# An antibody Fv against a bacterial lipoyl-binding domain

The surface that the antibody covers is a stretch of strands and adjoining loops on a bacterial lipoyl-binding domain-containing protein. It is rich in acidic side chains, with a lysine and several aromatic and aliphatic residues among them. Both the structures and the binding outcomes described here come from computation, and none is measured.

Target sequence: MAYITMAAMYPTMTSGKVDEFLVDIGDTIKKGMPVAEIVAEGYFTLISEYTGTIKEIYVGEGEYVEVDTPIIEIEEEEGE

Starting Fv: VH: QVQLQQSGAELMNPGASVKISCKSTGYTFTDYRMEWVKQRPGHGLEWMGEIDPDLGVANHNEKFKGKAIFTADASSNTAYMELSSLTSEDSAVYYCARRNTSLGGALDYWGQGTLVTVSA VL: DVLMTQTPLSLPVSLGDQASISCRSSQTLWELILSRKLEWYLQKPGQSPKLLIYKASNRYSGVPDRVSGSGSGTDFTLKISRVEAEDLGVYYCFQSLQLPATFGGGTKLEIK

Residues are numbered sequentially along each chain. In the starting model, heavy-chain Arg33 forms salt bridges with the target's Asp19, Glu20 and Glu37, while heavy-chain Arg99 and light-chain Lys37 also pair with Glu20. CDR-H2 covers the target from Lys17 across to Tyr43, and CDR-L1 reaches its Asp27 and Pro34. Each round is made on, and compared with, the current lead, initially the starting Fv.

## CDR-H2 and CDR-L1

Round 1 puts tyrosine in place of heavy-chain Asp52, which forms a salt bridge with the target's Lys17 and lies near the like charge of its Asp19. Introducing tyrosine is predicted to lower binding, and the swap is dropped. The variant has no reliable docked arrangement. Losing the charge pair, or crowding the site with a ring, may outweigh any relief from repulsion.

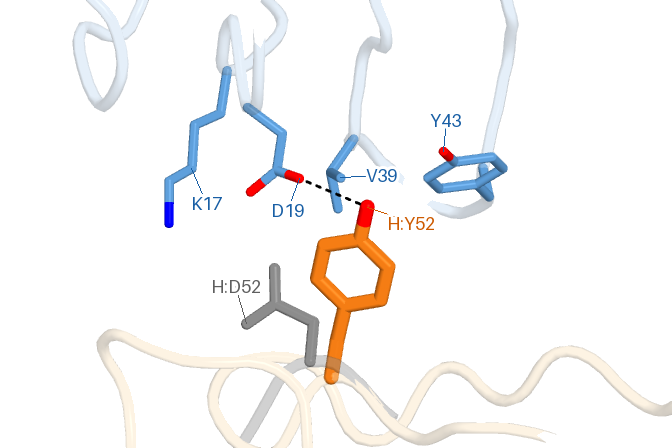
Tyrosine (orange) in place of heavy-chain Asp52 (gray), with target residues Lys17, Asp19, Val39 and Tyr43 (blue). In every panel, a dashed line is a polar contact in that particular model; the text goes by what most predictions agree on, which may be fewer bonds.

Round 2 combines isoleucine in place of heavy-chain Asp52, the partner of target Lys17, with arginine in place of heavy-chain Gly104, which grazes target Glu20. The pair makes the Fv a worse predicted binder and is set aside. The complex cannot be placed with confidence. Isoleucine cannot form the salt bridge, but the arginine may also contribute.

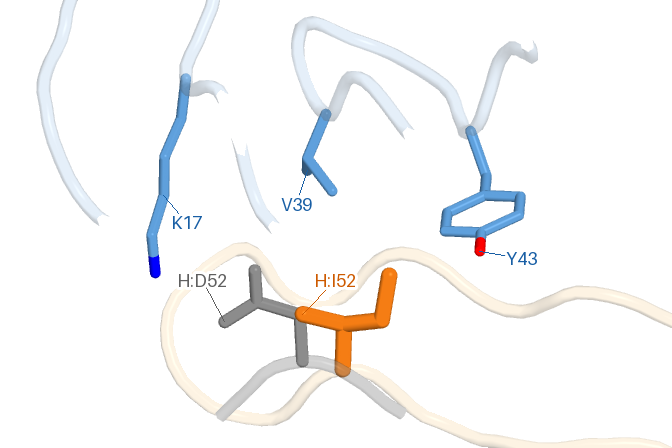
Isoleucine in place of heavy-chain Asp52, with target Lys17, Val39 and Tyr43.

Round 3 tries tyrosine in place of light-chain Trp30, which rests against target Pro34. The variant's predicted affinity probably stays level with the current lead, and tryptophan remains. Tyrosine contacts both Met33 and Pro34 of the target, suggesting that either aromatic ring can cover this nonpolar spot.

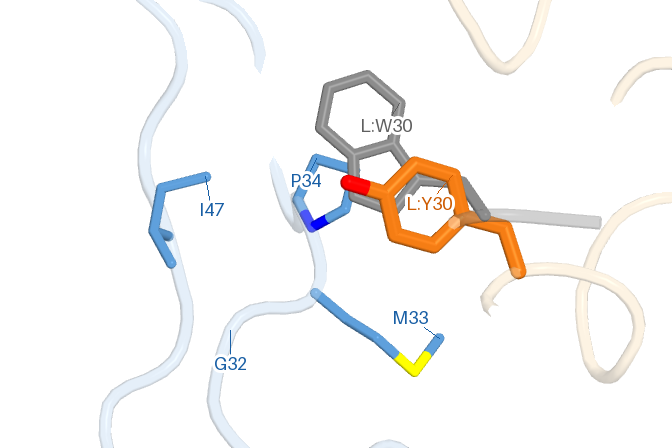
Tyrosine in place of light-chain Trp30, with target Gly32, Met33, Pro34 and Ile47.

Round 4 places glutamate at heavy-chain Asp52, between target Lys17 and Asp19. The modelled interaction is preserved, and the lead is unchanged. Glutamate keeps both the salt bridge and the nearby like charge and touches target Val39, while light-chain Lys37 gains a hydrogen bond to the backbone of target Phe21. The acidic group seems to matter more here than its exact reach.

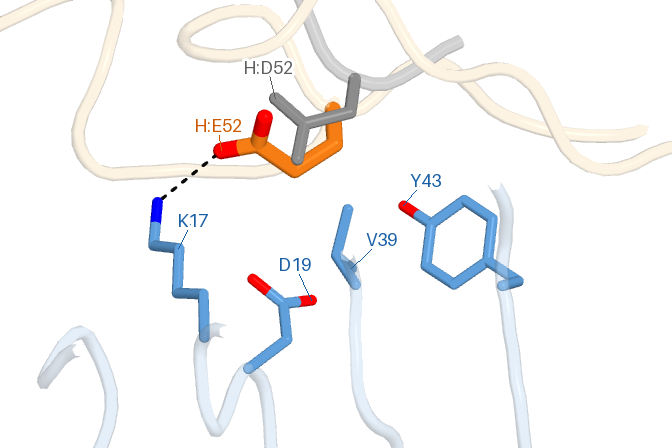
Glutamate in place of heavy-chain Asp52, with target Lys17, Asp19, Val39 and Tyr43.

## CDR-H3 and the surrounding loops

Round 5 introduces asparagine in place of heavy-chain Gly105, which only brushes target Glu20. After this swap the predicted affinity is far lower, and glycine stays. No dependable pose emerges, so contacts cannot explain the loss. Asparagine may disturb the shape of CDR-H3 without offering a compensating interaction.

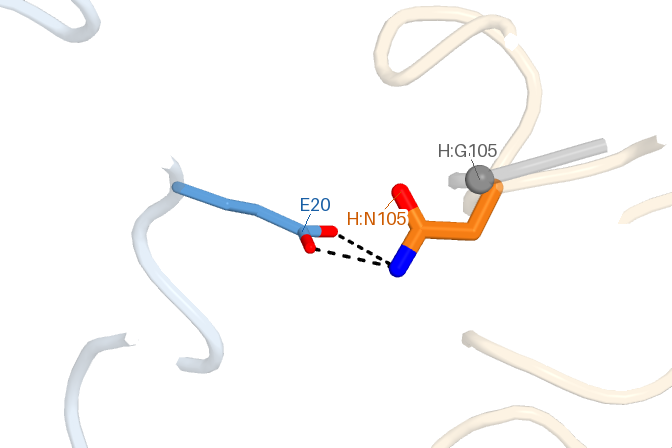
Asparagine in place of heavy-chain Gly105, with target Glu20.

Round 6 puts tyrosine in place of both light-chain Trp30, which lies on target Pro34, and light-chain Arg36, which pairs with target Asp27. Introducing both is expected to lower binding, and neither is kept. The docking becomes uncertain. Since tyrosine at position 30 is tolerated alone, the lost arginine salt bridge is the likelier cause, although that swap is not tested separately.

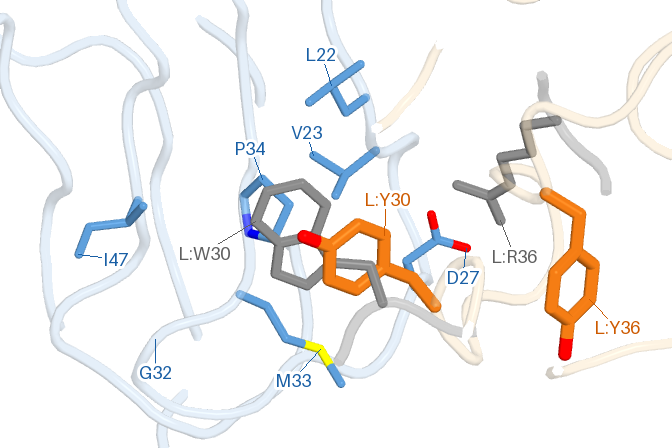
Tyrosines in place of light-chain Trp30 and Arg36, with target residues including Asp27, Met33 and Pro34.

Round 7 tries proline in place of heavy-chain Val57, which nestles against target Val39, Glu41, Gly42 and Tyr43. Proline makes the Fv bind worse in the prediction, so valine is retained. The model settles on no trustworthy complex. Proline restricts the backbone and removes its amide hydrogen, which could distort a segment that fits closely against the target.

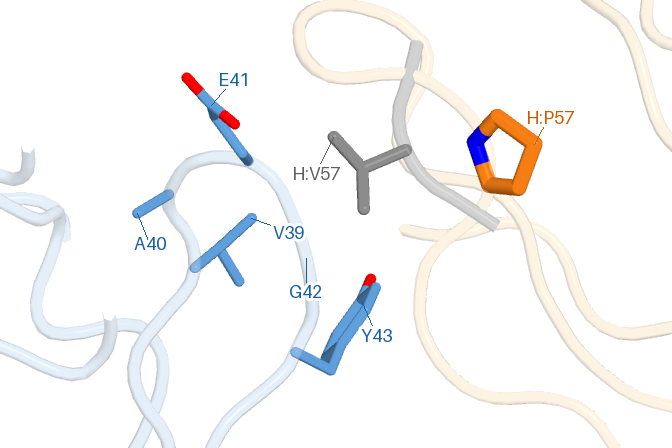
Proline in place of heavy-chain Val57, with the variant laid onto the earlier design's pose beside target residues Val39 to Tyr43.

Round 8 puts arginine in place of both heavy-chain Gly105 and light-chain Ser96, which make marginal contact with target Glu20 and Glu37, respectively. The variant's computed affinity probably stays level with the current lead, and the pair is not adopted. Heavy-chain Arg105 forms a salt bridge and a backbone hydrogen bond with target Asp19 and touches Glu20. Light-chain Arg96 bridges to target Glu20 and Glu37.

Among other shifts, heavy-chain Arg33 loses its bridge to target Glu37 and comes near the like charge of Lys17. The new arginines may therefore largely compete for acids that already have partners. Position 105 can evidently hold a large residue in this combination, so size alone is unlikely to explain the asparagine result.

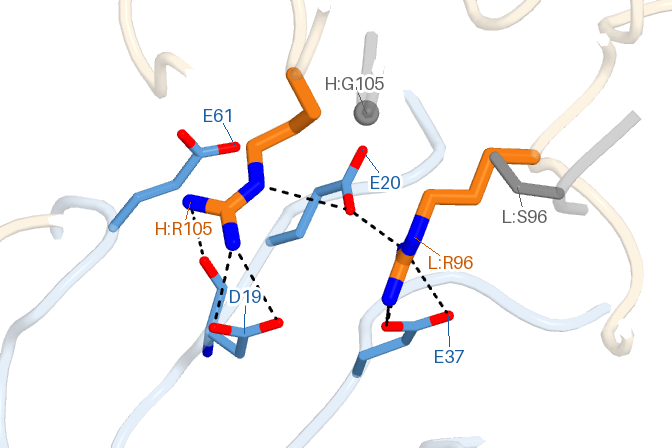
Arginines in place of heavy-chain Gly105 and light-chain Ser96, with target Asp19, Glu20, Glu37 and Glu61.

## CDR-L2 and the CDR-H2 patch

Round 9 introduces methionine in place of light-chain Ala56, a CDR-L2 residue with no consistent target contact. The predicted interaction is greatly strengthened, and this variant becomes the current lead. Methionine makes no consistent contact either, but light-chain Leu32 now meets target Asp27, and light-chain Ile33 meets target Leu22. The effect appears indirect: the longer side chain may support CDR-L1 in a position that fits the target better.

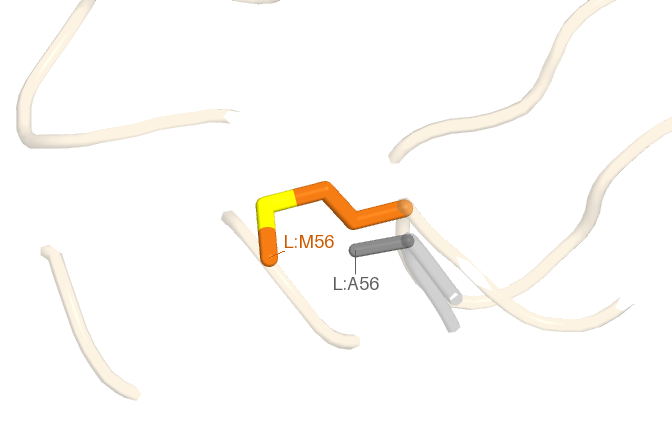
Methionine in place of light-chain Ala56, with no target residue close enough to be drawn.

Round 10 tries tryptophan in place of heavy-chain Ile51, which just reaches target Tyr43. After the swap, the computed affinity is lower, and isoleucine stays. Tryptophan finds no stable target contact, and neighbouring heavy-chain Asp52 loses the contact it makes with target Val39 in the current lead. The bulky ring may displace CDR-H2.

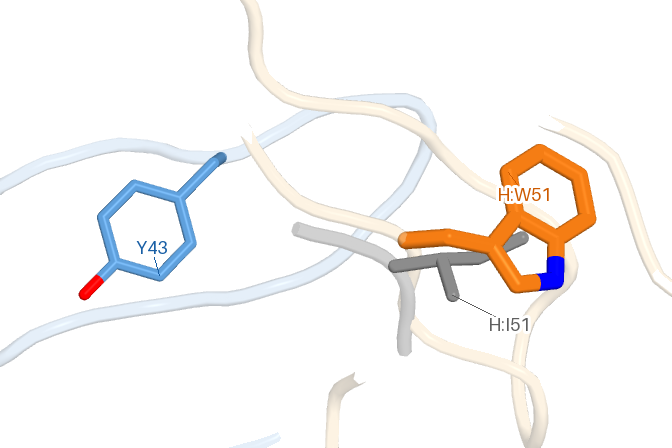
Tryptophan in place of heavy-chain Ile51, with target Tyr43.

Round 11 combines tyrosine in place of heavy-chain Asp52 with serine in place of light-chain Lys37. In the current lead, the aspartate pairs with target Lys17, sits near Asp19, touches Val39 and makes a backbone hydrogen bond to Tyr43. The lysine pairs with target Glu20 and lies against Leu22. Introducing both swaps is predicted to lower binding sharply, and they are discarded. No convincing pose remains. Removing a salt bridge from each chain is a plausible cause, though the share due to serine is unknown.

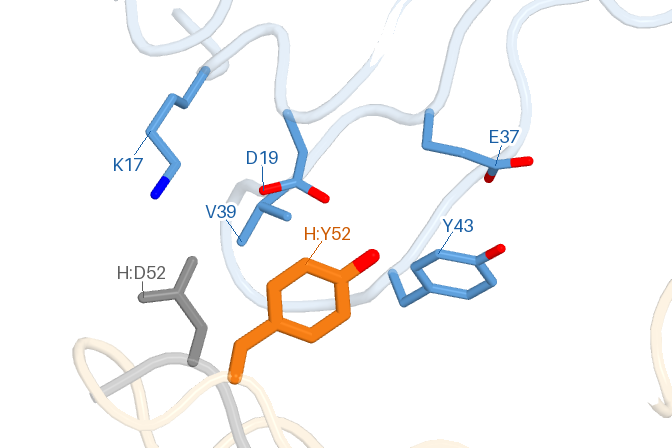
Tyrosine in place of heavy-chain Asp52, with target Lys17, Asp19, Glu37, Val39 and Tyr43.

Round 12 puts threonine in place of heavy-chain Leu55, which now contacts target Val39 and Tyr64. The Fv is predicted to bind no differently, and leucine is kept. Threonine still touches target Val39 but misses Tyr64, and heavy-chain Asp52 loses its own Val39 contact. This part of the patch seems to tolerate a smaller, more polar residue.

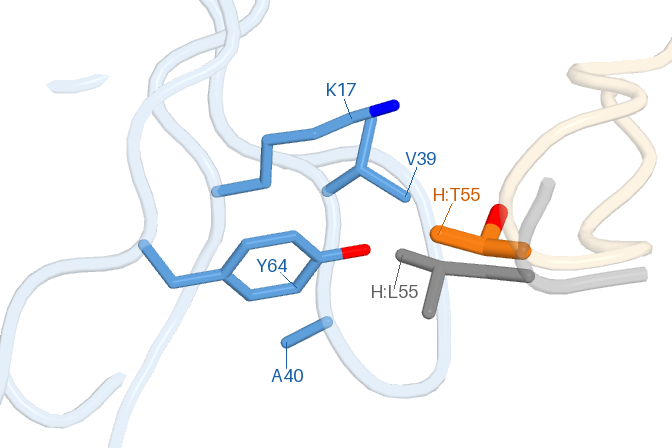
Threonine in place of heavy-chain Leu55, with target Lys17, Val39, Ala40 and Tyr64.

## The light-chain loops and the flanks of CDR-H2

Round 13 pairs lysine in place of light-chain Leu29 with methionine in place of light-chain Gln98. Neither original residue touches the target consistently. The variant's predicted affinity probably rises above that of the current lead, and both swaps are carried forward. Neither new residue holds a regular contact, so the contacts leave the gain unexplained. Added positive charge near an acidic target or altered loop shape could contribute, but neither swap can be credited alone.

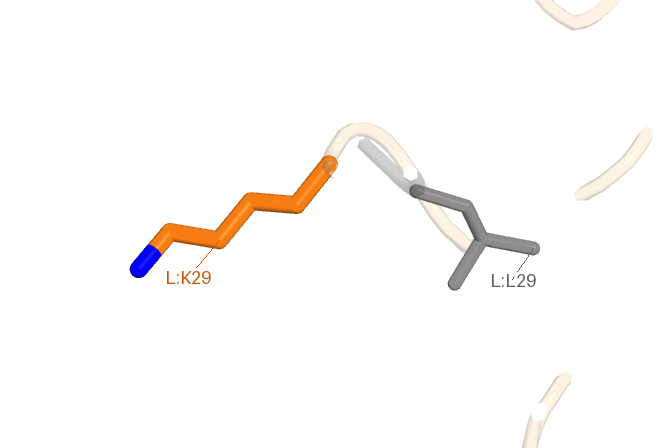
Lysine in place of light-chain Leu29, with no target residue close enough to be drawn.

Round 14 tries methionine in place of heavy-chain Glu50, which lies against target Tyr43. The computed interaction is preserved, and glutamate remains. Methionine makes the same contact, suggesting that this position needs a side chain to meet the ring more than it needs a charge.

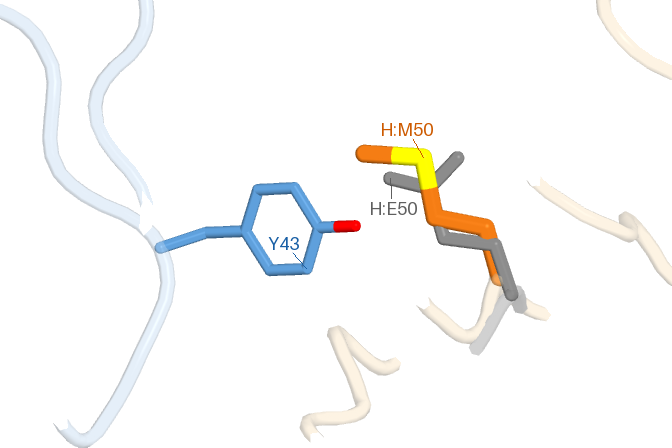
Methionine in place of heavy-chain Glu50, with target Tyr43.

Round 15 introduces leucine in place of light-chain Pro100, a CDR-L3 residue without a lasting target contact. After this swap the predicted affinity is higher, and the variant becomes the current lead. Leucine also makes no lasting contact, but other residues shift. Heavy-chain Arg33 regains a salt bridge with target Glu20, heavy-chain Asp52 meets target Tyr43, and light-chain Leu32 meets target Met33.

In exchange, heavy-chain Glu50 leaves target Tyr43, heavy-chain Arg99 loses a bridge to target Asp19, and light-chain Ile33 leaves target Pro34. Releasing the proline's constraint may let the Fv seat differently, although no single contact accounts for the gain.

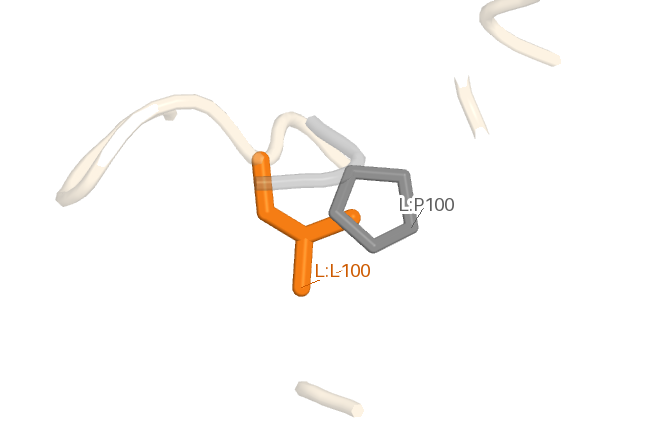
Leucine in place of light-chain Pro100, with no target residue close enough to be drawn.

Round 16 puts glutamate in place of heavy-chain Gly56, which has no persistent contact with the target. Introducing it is expected to leave binding intact, and the lead is unchanged. Glutamate likewise finds no partner, so its charge probably stays clear of the acidic surface.

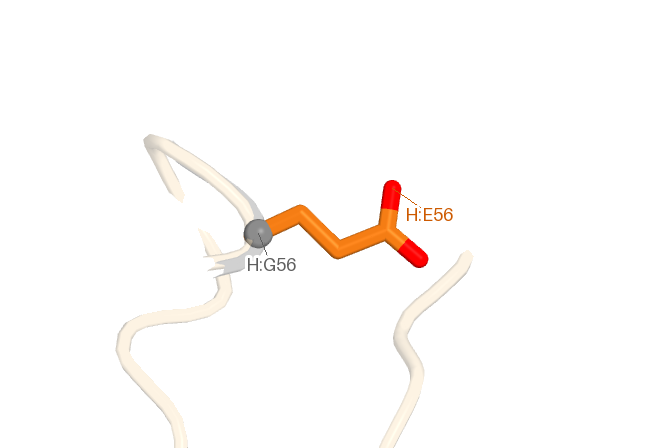
Glutamate in place of heavy-chain Gly56, with no target residue close enough to be drawn.

Round 17 tries isoleucine in place of heavy-chain Ala58, which skims target Tyr43. The modelled Fv binds about as well as before, and alanine stays. Isoleucine also only skims the ring, while light-chain Met98 gains a contact with target Thr45. The extra bulk apparently adds little useful contact.

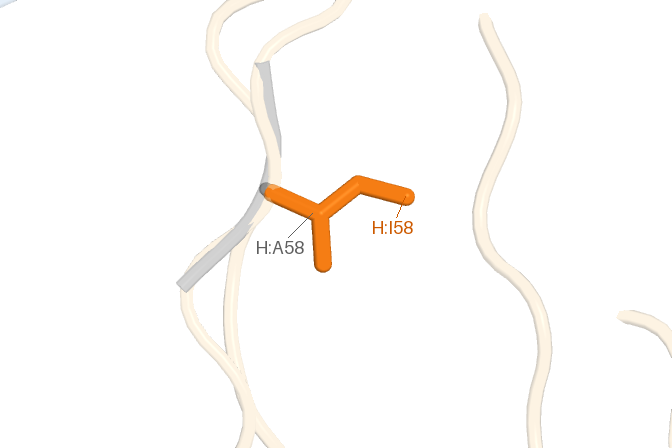
Isoleucine in place of heavy-chain Ala58, with no target residue close enough to be drawn.

## The interface as a whole

The best design is the lead from round 15, which has a confidently modelled interface and is predicted to bind far better than the starting Fv. Its heavy chain is unchanged. Its light chain carries lysine in place of Leu29, methionine in place of Ala56 and of Gln98, and leucine in place of Pro100.

Final Fv: VH: QVQLQQSGAELMNPGASVKISCKSTGYTFTDYRMEWVKQRPGHGLEWMGEIDPDLGVANHNEKFKGKAIFTADASSNTAYMELSSLTSEDSAVYYCARRNTSLGGALDYWGQGTLVTVSA VL: DVLMTQTPLSLPVSLGDQASISCRSSQTKWELILSRKLEWYLQKPGQSPKLLIYKMSNRYSGVPDRVSGSGSGTDFTLKISRVEAEDLGVYYCFQSLMLLATFGGGTKLEIK

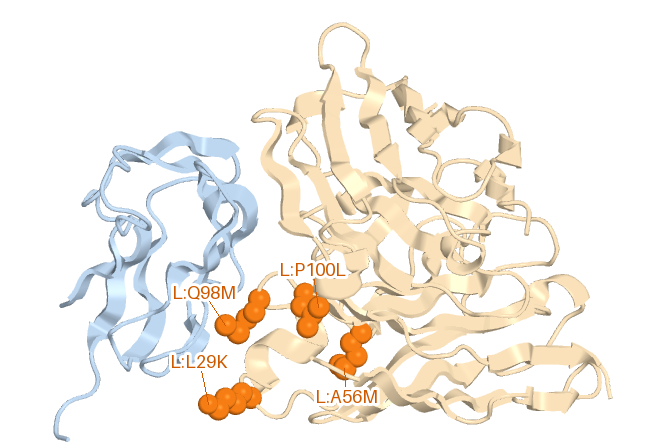
The whole final complex, with the target in pale blue, the Fv in pale orange and the side chains that differ from the start as orange spheres.

The predictions favor positive side chains facing the target's acids. Heavy-chain Arg33 serves target Asp19, Glu20 and Glu37, heavy-chain Arg99 and light-chain Lys37 converge on Glu20, and light-chain Arg36 pairs with Asp24 and Asp27. Target Lys17 calls for the opposite charge, supplied by heavy-chain Asp54 and by aspartate or glutamate at heavy-chain position 52.

The modelled interface also rests on two areas of close packing. Heavy-chain Leu55, Val57 and Asn59 cover the target around Val39 and Tyr43, with light-chain Leu99 reaching Tyr43 and Phe44. An aromatic residue at light-chain position 30 covers target Met33 and Pro34, joined by light-chain Leu32 and Met98. The predicted gains all come from light-chain positions with no consistent target contact when swapped, which suggests that support for the contacting loops matters.

The predictions disfavor tyrosine at heavy-chain position 52, tryptophan at 51, proline at 57 and asparagine at 105, along with the combinations that remove existing salt bridges. Two more arginines at the central acids bring no predicted benefit. What they favor is keeping the established charge pairs while refining the light-chain loops around them.